# Side-chain changes in a minibinder against a Flavobacteriaceae four helix bundle protein

The target was a four helix bundle protein from Flavobacteriaceae, possibly one domain of a longer chain.

Target sequence: MYSSFEDLEVYKTTIKFTGQVYDLLKRSPLKEDFAMVDQVRRATISISNNISEGFERETDKELIRFLYFSKGSAGEIRNLFNLMEEVGYFKVEELVDYKKQAINISKQLANYIKYVKKRSNL

Starting sequence of the 70-residue minibinder: MKKMTPSERLILKLMGASRGFVKAVINKAADASPNDSDPEAGAIIDGAVDFANDFTDYLLKLLREERERQ

Here is the predicted structure of the unmutated complex.
């Protein structure tokens, strides 16, 4: 049983991923596309914010709800990487690891949701 | 420098809207189910996430097809 959200593996993975995405956002030509940068930043930050907010809620029902919000944001960031590739901001090779990390975060969230449901007899 | 076309910008907006749709589905499923143990609510939410991803993939396919016609 974890005493803080900082101890969760999915939280640690997400924070590291967020740092890497923030580095990606500094690269041209993406950095000049303010609308996409804003959308990417919001989606990425939402992954960790929803984990921490859900963890601080009083019930497992609310925790699960926020973990689903986080999982949705992980899907959004993966789709944004696909758009970056499609519009030619980066080559496929430059985004493969970012997409893998987003998929891994989504899997970690799904596993954590399953765990919380099980401990709550949900 | 490469600028997004109006079609590419519209797709970016639609991708954002699909995220809003997923959030709306999650909130409606939670409000309609006073019991947090409802497995059908969880399935609906998972379906909404999958739909948003599939919808975005379809939008990117259409964009690719339009660009190949030029």
């Amino acid at each position: 049983m974890y005493s803080s959200f900082e101890d969760l593996e999915v939280y640690k993975t997400t924070i590291k991923f967020t740092g890497q995405v923030y580095d990606l956002l500094k690269r041209s030509p993406l950095k000049e596309d303010f609308a996409m940068v804003d959308q990417v930043r919001r989606a990425t930050i939402s992954i960790s914010n929803n984990i921490s907010e859900g963890f601080e809620r009083e019930t497992d029902k609310e925790l699960i709800r926020f973990l689903y919000f986080s999982k949705g944001s992980a899907g959004e960031i993966r789709n944004l990487f696909n758009l970056m590739e499609e519009v030619g901001y980066f080559k496929v090779e430059e985004l493969v690891d970012y997409k893998k990390q987003a998929i891994n975060i989504s899997k970690q969230l799904a596993n954590y949701i399953k765990y919380v449901k099980k401990r709550s007899n949900l | 420098m490469k600028k997004m076309t109006p079609s590419e910008r519209l797709i970016l907006k639609l991708m954002g809207a699909s995220r809003g749709f997923v959030k709306a589905v999650i909130n409606k499923a939670a409000d309609a189910s006073p019991n947090d143990s409802d497995p059908e609510a969880g399935a609906i939410i998972d379906g909404a996430v999958d739909f948003a991803n599939d919808f975005t993939d379809y939008l990117l396919k259409l964009l690719r097809e339009e660009r190949e016609r030029q």

The target's site was mostly helical. At one end, Lys61 and Arg65 flanked Ile64, near the aromatic pair Tyr68 and Phe69. Gly72, Gly75, Glu76 and Asn79 formed the middle, and the other end offered hydrophobic Met36, Leu83 and Val87 beside acidic Glu86. The binder met this surface with two helices and their adjoining loops.

All structures and effects on binding described here were computed, not measured. Each mutant was compared with the parent sequence, meaning the best design up to that point.

## L60E

Binder Leu60, in the second helix, rested against target Asn82, Leu83 and Glu86. The L60E mutant was predicted to be a weaker binder than the parent sequence, and leucine stayed. The mutant could not be placed reliably on the target. Glutamate probably gave up hydrophobic contact with target Leu83 while bringing a like charge toward Glu86.

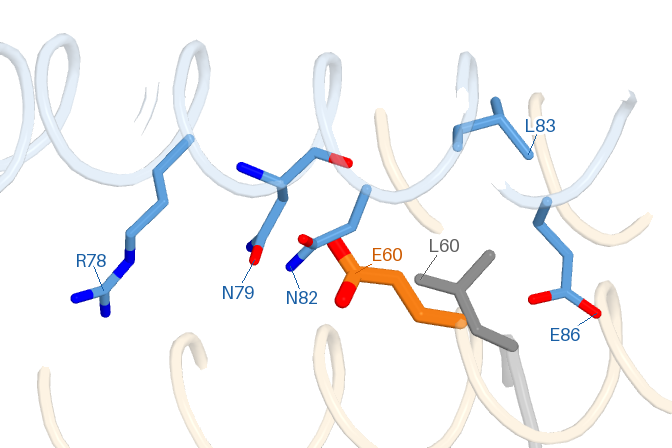
L60E laid onto the parent's pose, with the old side chain gray, the new one orange, and target residues including Asn82, Leu83 and Glu86 blue. Throughout, dashed lines are the polar contacts of just the one model drawn; the text follows the consensus of the predictions, so the two can differ.

## A30I

Binder Ala30, in the first helix, touched only target Arg65. The predicted binding outlook for A30I was strongly positive, and this mutant became the parent sequence. Ile30 lay against target Lys61 and Arg65 and made a backbone hydrogen bond to Lys61. Both target side chains have long hydrocarbon stems, which isoleucine probably covered better than alanine could. Elsewhere, binder Arg19 lost its salt bridge to target Glu76 and gained contact with Gly75.

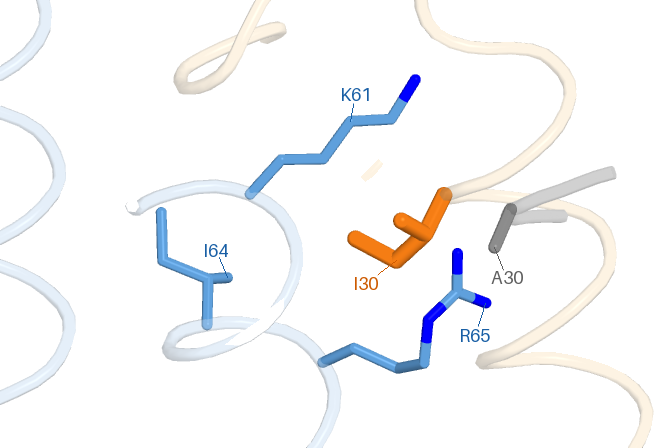
A30I with target Lys61, Ile64 and Arg65.

## N27S

Binder Asn27, one helical turn earlier, hydrogen-bonded to target Arg65 and leaned on Phe69. The N27S mutant was expected to bind less avidly than the parent sequence and was dropped. Serine still hydrogen-bonded to target Arg65 but no longer reached Phe69, suggesting that contact with the ring was part of asparagine's value.

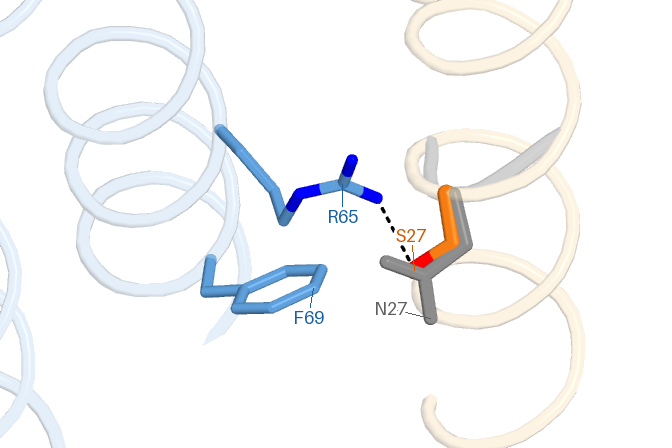
N27S with target Arg65 and Phe69.

## R19W

Binder Arg19, midway along the first helix, lay over target Gly75 and Glu76 and hydrogen-bonded to the Gly75 backbone. Modelled binding after R19W was stronger, and the change was carried forward. Trp19 covered target Gly72, Gly75 and Glu76. Glycines leave a helix's backbone exposed, and a flat ring probably fitted that shallow surface better than a flexible, charged chain.

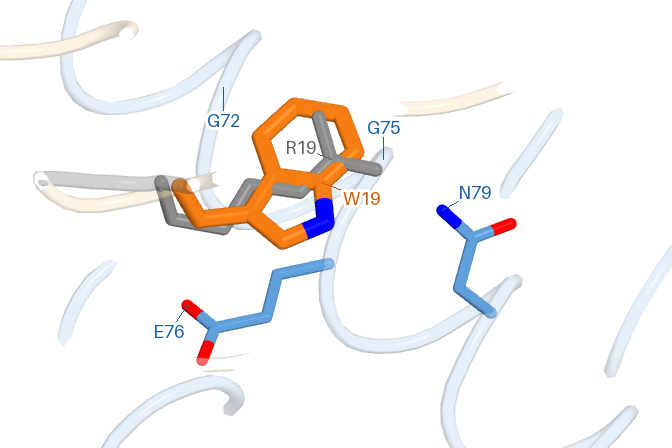
R19W with target Gly72, Gly75, Glu76 and Asn79.

## I26M

Binder Ile26, in the first helix, nestled against target Tyr68 and Phe69. Bearing I26M, the binder was predicted to bind far less strongly, so isoleucine remained. No trustworthy pose emerged to explain the loss. Since methionine is also hydrophobic, the compact, branched shape of isoleucine may have been what mattered.

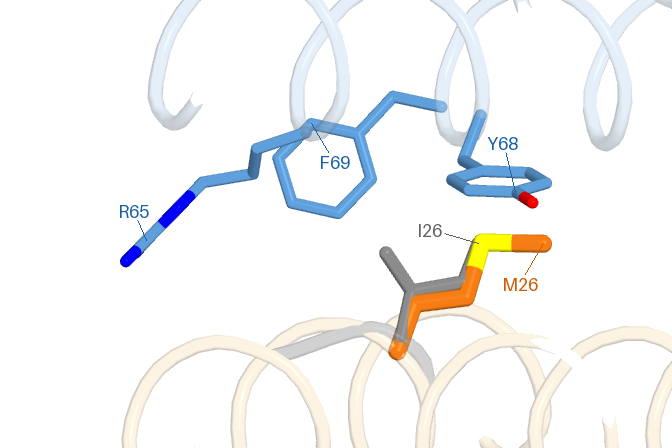
I26M with target Arg65, Tyr68 and Phe69.

## T56V

Binder Thr56, in the second helix, touched target Asn79 and hydrogen-bonded to it. With T56V, computed affinity roughly matched that of the parent sequence, which was retained. The similarly shaped valine kept the contact without the hydrogen bond. Binder Asn53 also lost its bond to target Asn79, while binder Leu63 gained contact with target Glu86. The threonine hydroxyl apparently offered little net benefit.

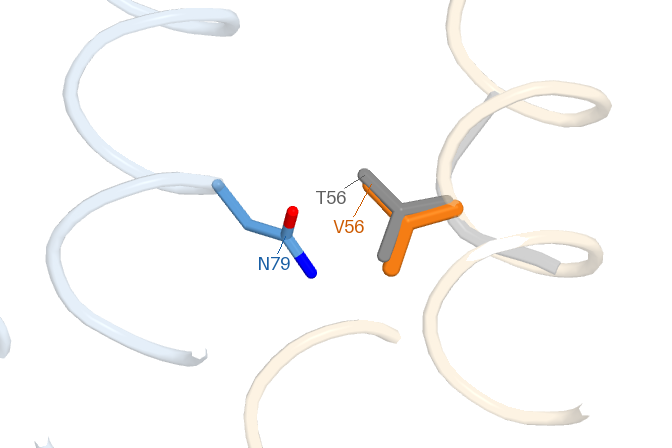
T56V with target Asn79.

## I26Y

This change put an aromatic ring in place of binder Ile26, the neighbor of target Tyr68 and Phe69. The I26Y mutant was predicted to be a much weaker binder than the parent sequence and was discarded. Its binding geometry was uncertain. Tyrosine may have been too bulky, and together with I26M the result suggested a position with strict demands on shape.

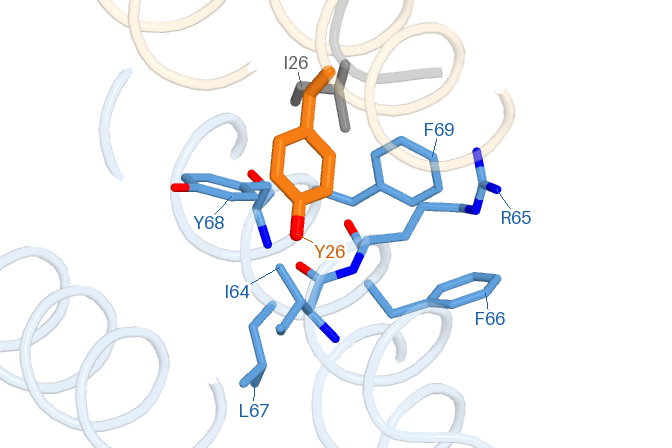
I26Y laid onto the parent's pose, with target residues including Arg65, Tyr68 and Phe69.

## I30M

Binder Ile30 now contacted target Lys61, Arg65 and Tyr68. The predicted outlook for I30M was about neutral, and isoleucine was kept. Methionine preserved those contacts and the backbone hydrogen bond to target Lys61, and also reached Ile64. Either hydrophobic side chain seemed able to cover this patch, with methionine's extra reach perhaps offset by its flexibility.

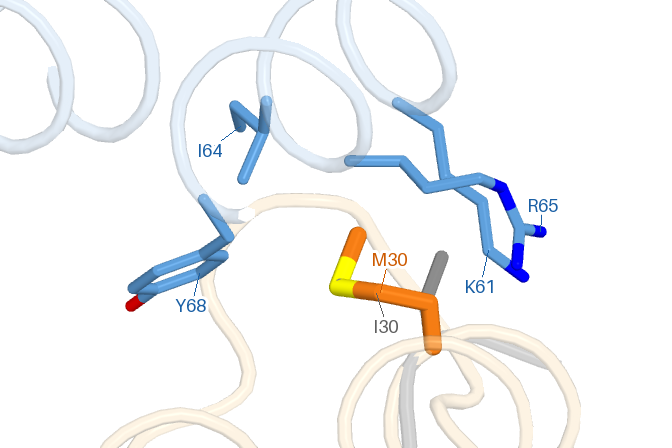
I30M with target Lys61, Ile64, Arg65 and Tyr68.

## W19F

Binder Trp19 spanned target Gly72, Gly75 and Glu76. The W19F mutant was expected to bind about as well as the parent sequence, so tryptophan stayed. Phe19 touched target Gly75, Glu76 and Asn79 but not Gly72. An aromatic face appeared to matter more than tryptophan's size or ring nitrogen.

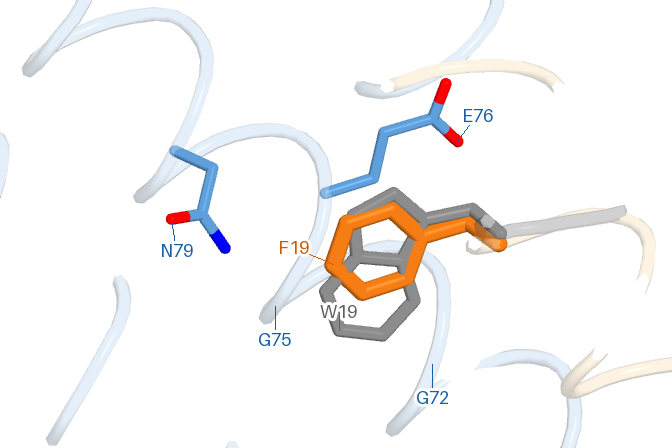
W19F with target Gly72, Gly75, Glu76 and Asn79.

## V49F

Binder Val49, in the second helix, made no lasting contact with the target. Predicted binding after V49F was stronger, and the mutant became the parent sequence. Phe49 reached target Tyr68, Lys71 and Gly72, probably filling space that valine was too short to occupy. Contacts also shifted elsewhere, including a new salt bridge from binder Arg9 to target Asp33.

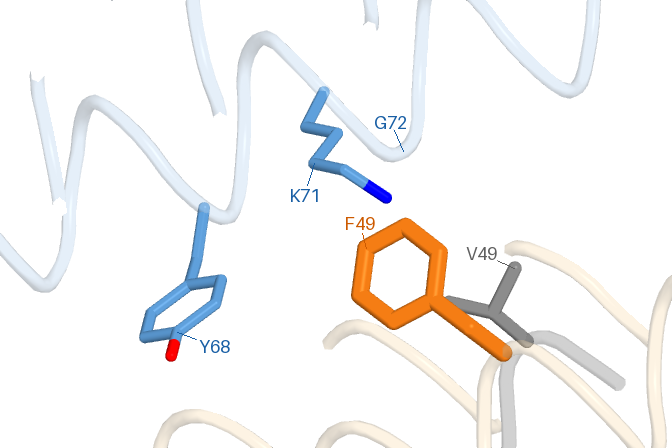
V49F with target Tyr68, Lys71 and Gly72.

## I30D

In the new parent sequence, binder Ile30 sat against target Ile64 and the positively charged Lys61 and Arg65. With the I30D change, the binder was modelled as binding far less strongly, and isoleucine remained. Asp30 kept the backbone hydrogen bond and formed a salt bridge with target Arg65, but no longer covered Lys61 or Ile64. Binder Asp31 meanwhile lost its own bridge to target Arg65. The mutant seemed to have swapped one ion pair for another while sacrificing hydrophobic contact.

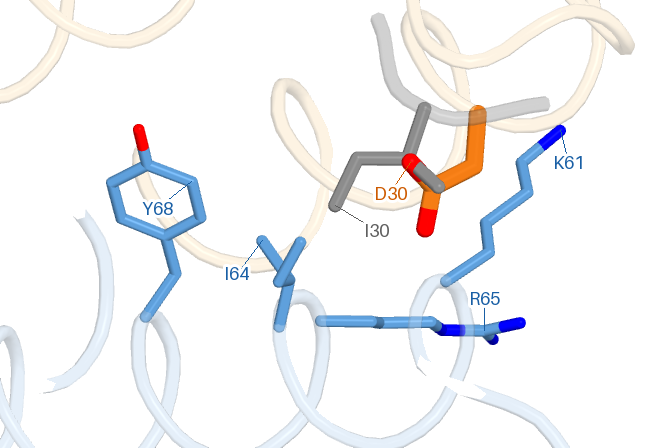
I30D with target Lys61, Ile64, Arg65 and Tyr68.

## D36M

Binder Asp36, in the loop between the helices, touched target Lys61, hydrogen-bonded to Ser120 and lay close to the like charge of target Asp60. Computed affinity for D36M was about level with the parent sequence, and the change was not adopted. The new methionine contacted target Lys61, Ile64 and Ser120. Any relief of repulsion may have been cancelled by the lost hydrogen bond and by losses elsewhere, such as contact between binder Ser37 and target Lys117.

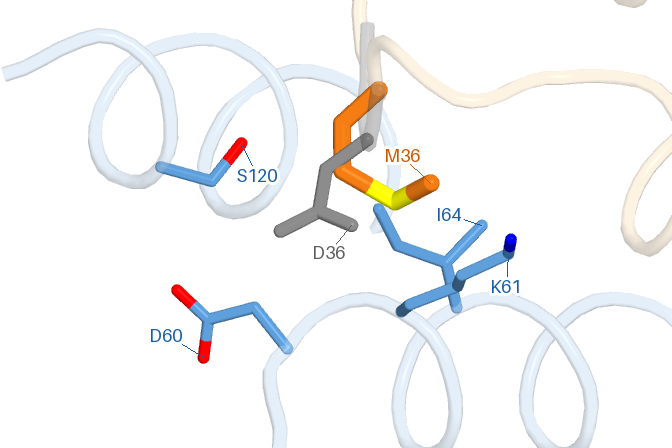
D36M with target Asp60, Lys61, Ile64 and Ser120.

## W19F alongside binder Phe49

With Phe49 present, binder Trp19 touched target Gly72, Gly75, Glu76 and Asn79. The W19F mutant was predicted to be essentially no different from the parent sequence, which kept tryptophan. Phenylalanine reached the same target residues, supporting the idea that either ring could cover this surface.

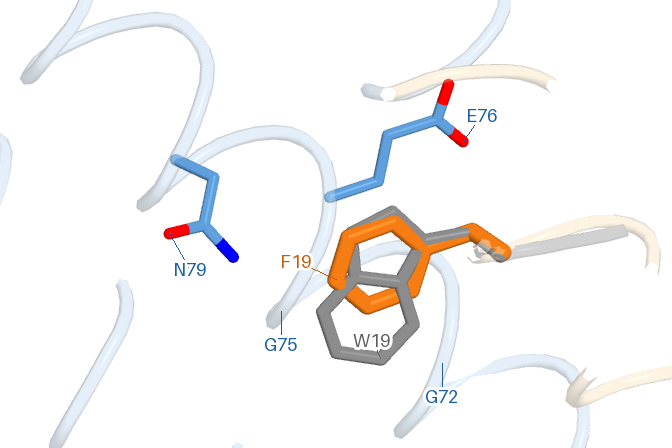
W19F beside target Gly72, Gly75, Glu76 and Asn79.

## L12I

Binder Leu12, early in the first helix, contacted target Ala35, Met36, Gln39 and Leu83, with a backbone hydrogen bond to Gln39. The computed outlook for L12I was roughly neutral, and leucine stayed. Of those partners, Ile12 retained only target Leu83. The contacts did not explain why so much could be lost at no apparent cost.

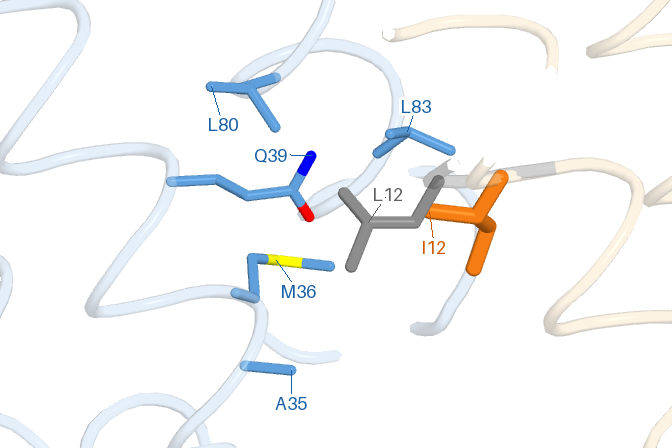
L12I with target Ala35, Met36, Gln39, Leu80 and Leu83.

## D36G

This change removed the side chain of binder Asp36, which lay against target Asp60, Lys61 and Ser120. The D36G mutant was expected to bind more avidly than the parent sequence and replaced it. Gly36 only grazed target Lys61, Ile64 and Lys117, while binder Met15 and Ile30 regained contact with target Leu80 and Tyr68, respectively. Methionine had also removed the charge, without benefit, so glycine's small size or backbone freedom probably contributed by letting the binder settle.

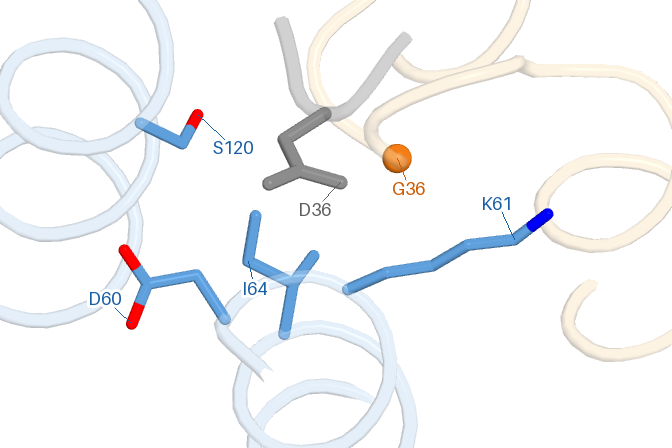
D36G with target Asp60, Lys61, Ile64 and Ser120.

## E8M

Binder Glu8, near the start of the first helix, touched target Val87. Modelled binding after E8M was about the same, and glutamate was retained. Met8 touched the same valine, while binder Phe49 lost contact with target Tyr68 and binder Asn53 lost its bond to target Asn79. Glutamate's hydrocarbon stem may already have supplied what this peripheral contact needed.

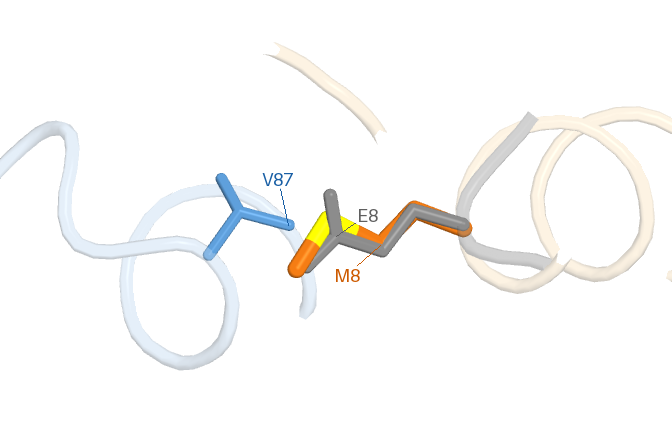
E8M with target Val87.

## I30M alongside binder Gly36 and Phe49

In this parent sequence, binder Ile30 rested on target Lys61, Arg65 and Tyr68. Bearing I30M, the binder was predicted to bind with little change in strength, so the parent stood. Methionine again kept those partners and added target Ile64, suggesting that isoleucine already covered enough of the patch.

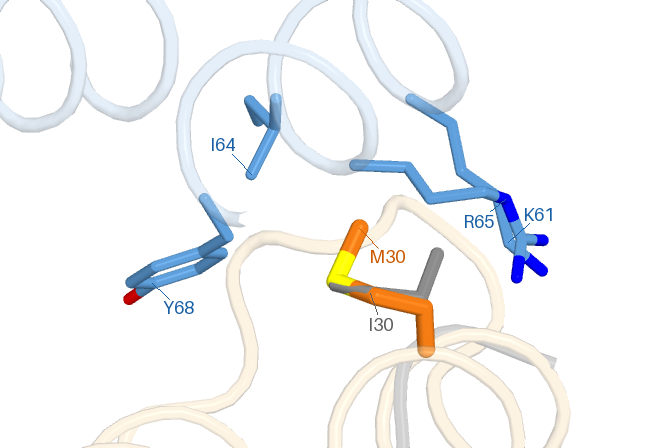
I30M beside target Lys61, Ile64, Arg65 and Tyr68.

## R19W/A30I/D36G/V49F

The best design overall carried R19W/A30I/D36G/V49F. It was predicted to bind far better than the starting design, and its interface was modelled with confidence.

Final sequence: MKKMTPSERLILKLMGASWGFVKAVINKAIDASPNGSDPEAGAIIDGAFDFANDFTDYLLKLLREERERQ

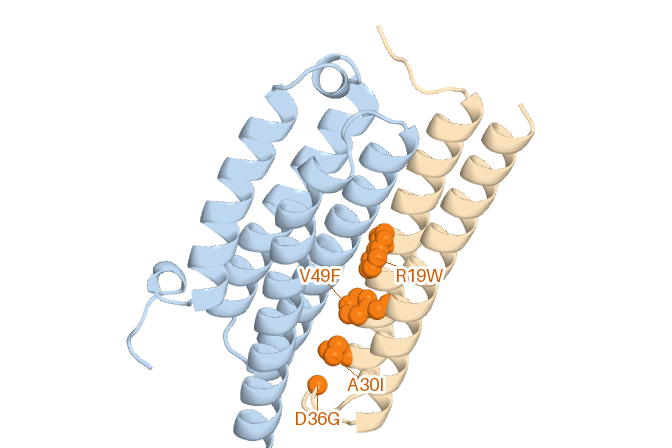
The final complex, with the target pale blue, the binder pale orange and the side chains that differ from the start as orange spheres.

## What this target wants from a binder

The predictions favored well-fitted hydrophobic side chains along the target helix running from Lys61 to Glu86. Binder position 30 did best with isoleucine or methionine over the stems of target Lys61 and Arg65. Aromatic rings suited the surface around target Gly72 and Gly75, with tryptophan or phenylalanine at binder position 19 and phenylalanine at 49. Glycine was preferred at binder loop position 36.

The predictions also favored keeping binder Ile26 against target Tyr68 and Phe69, binder Asn27 against target Arg65 and Phe69, and binder Leu60 against target Leu83. Binder positions 8, 12 and 56 each tolerated the one alternative tried.

The binder changes to avoid, by these computations, were methionine or tyrosine at 26, serine at 27, and an acidic residue in place of the hydrophobic one at 30 or 60. Even beside the target's positive charges, hydrophobic cover at binder position 30 was predicted to serve far better than a salt bridge.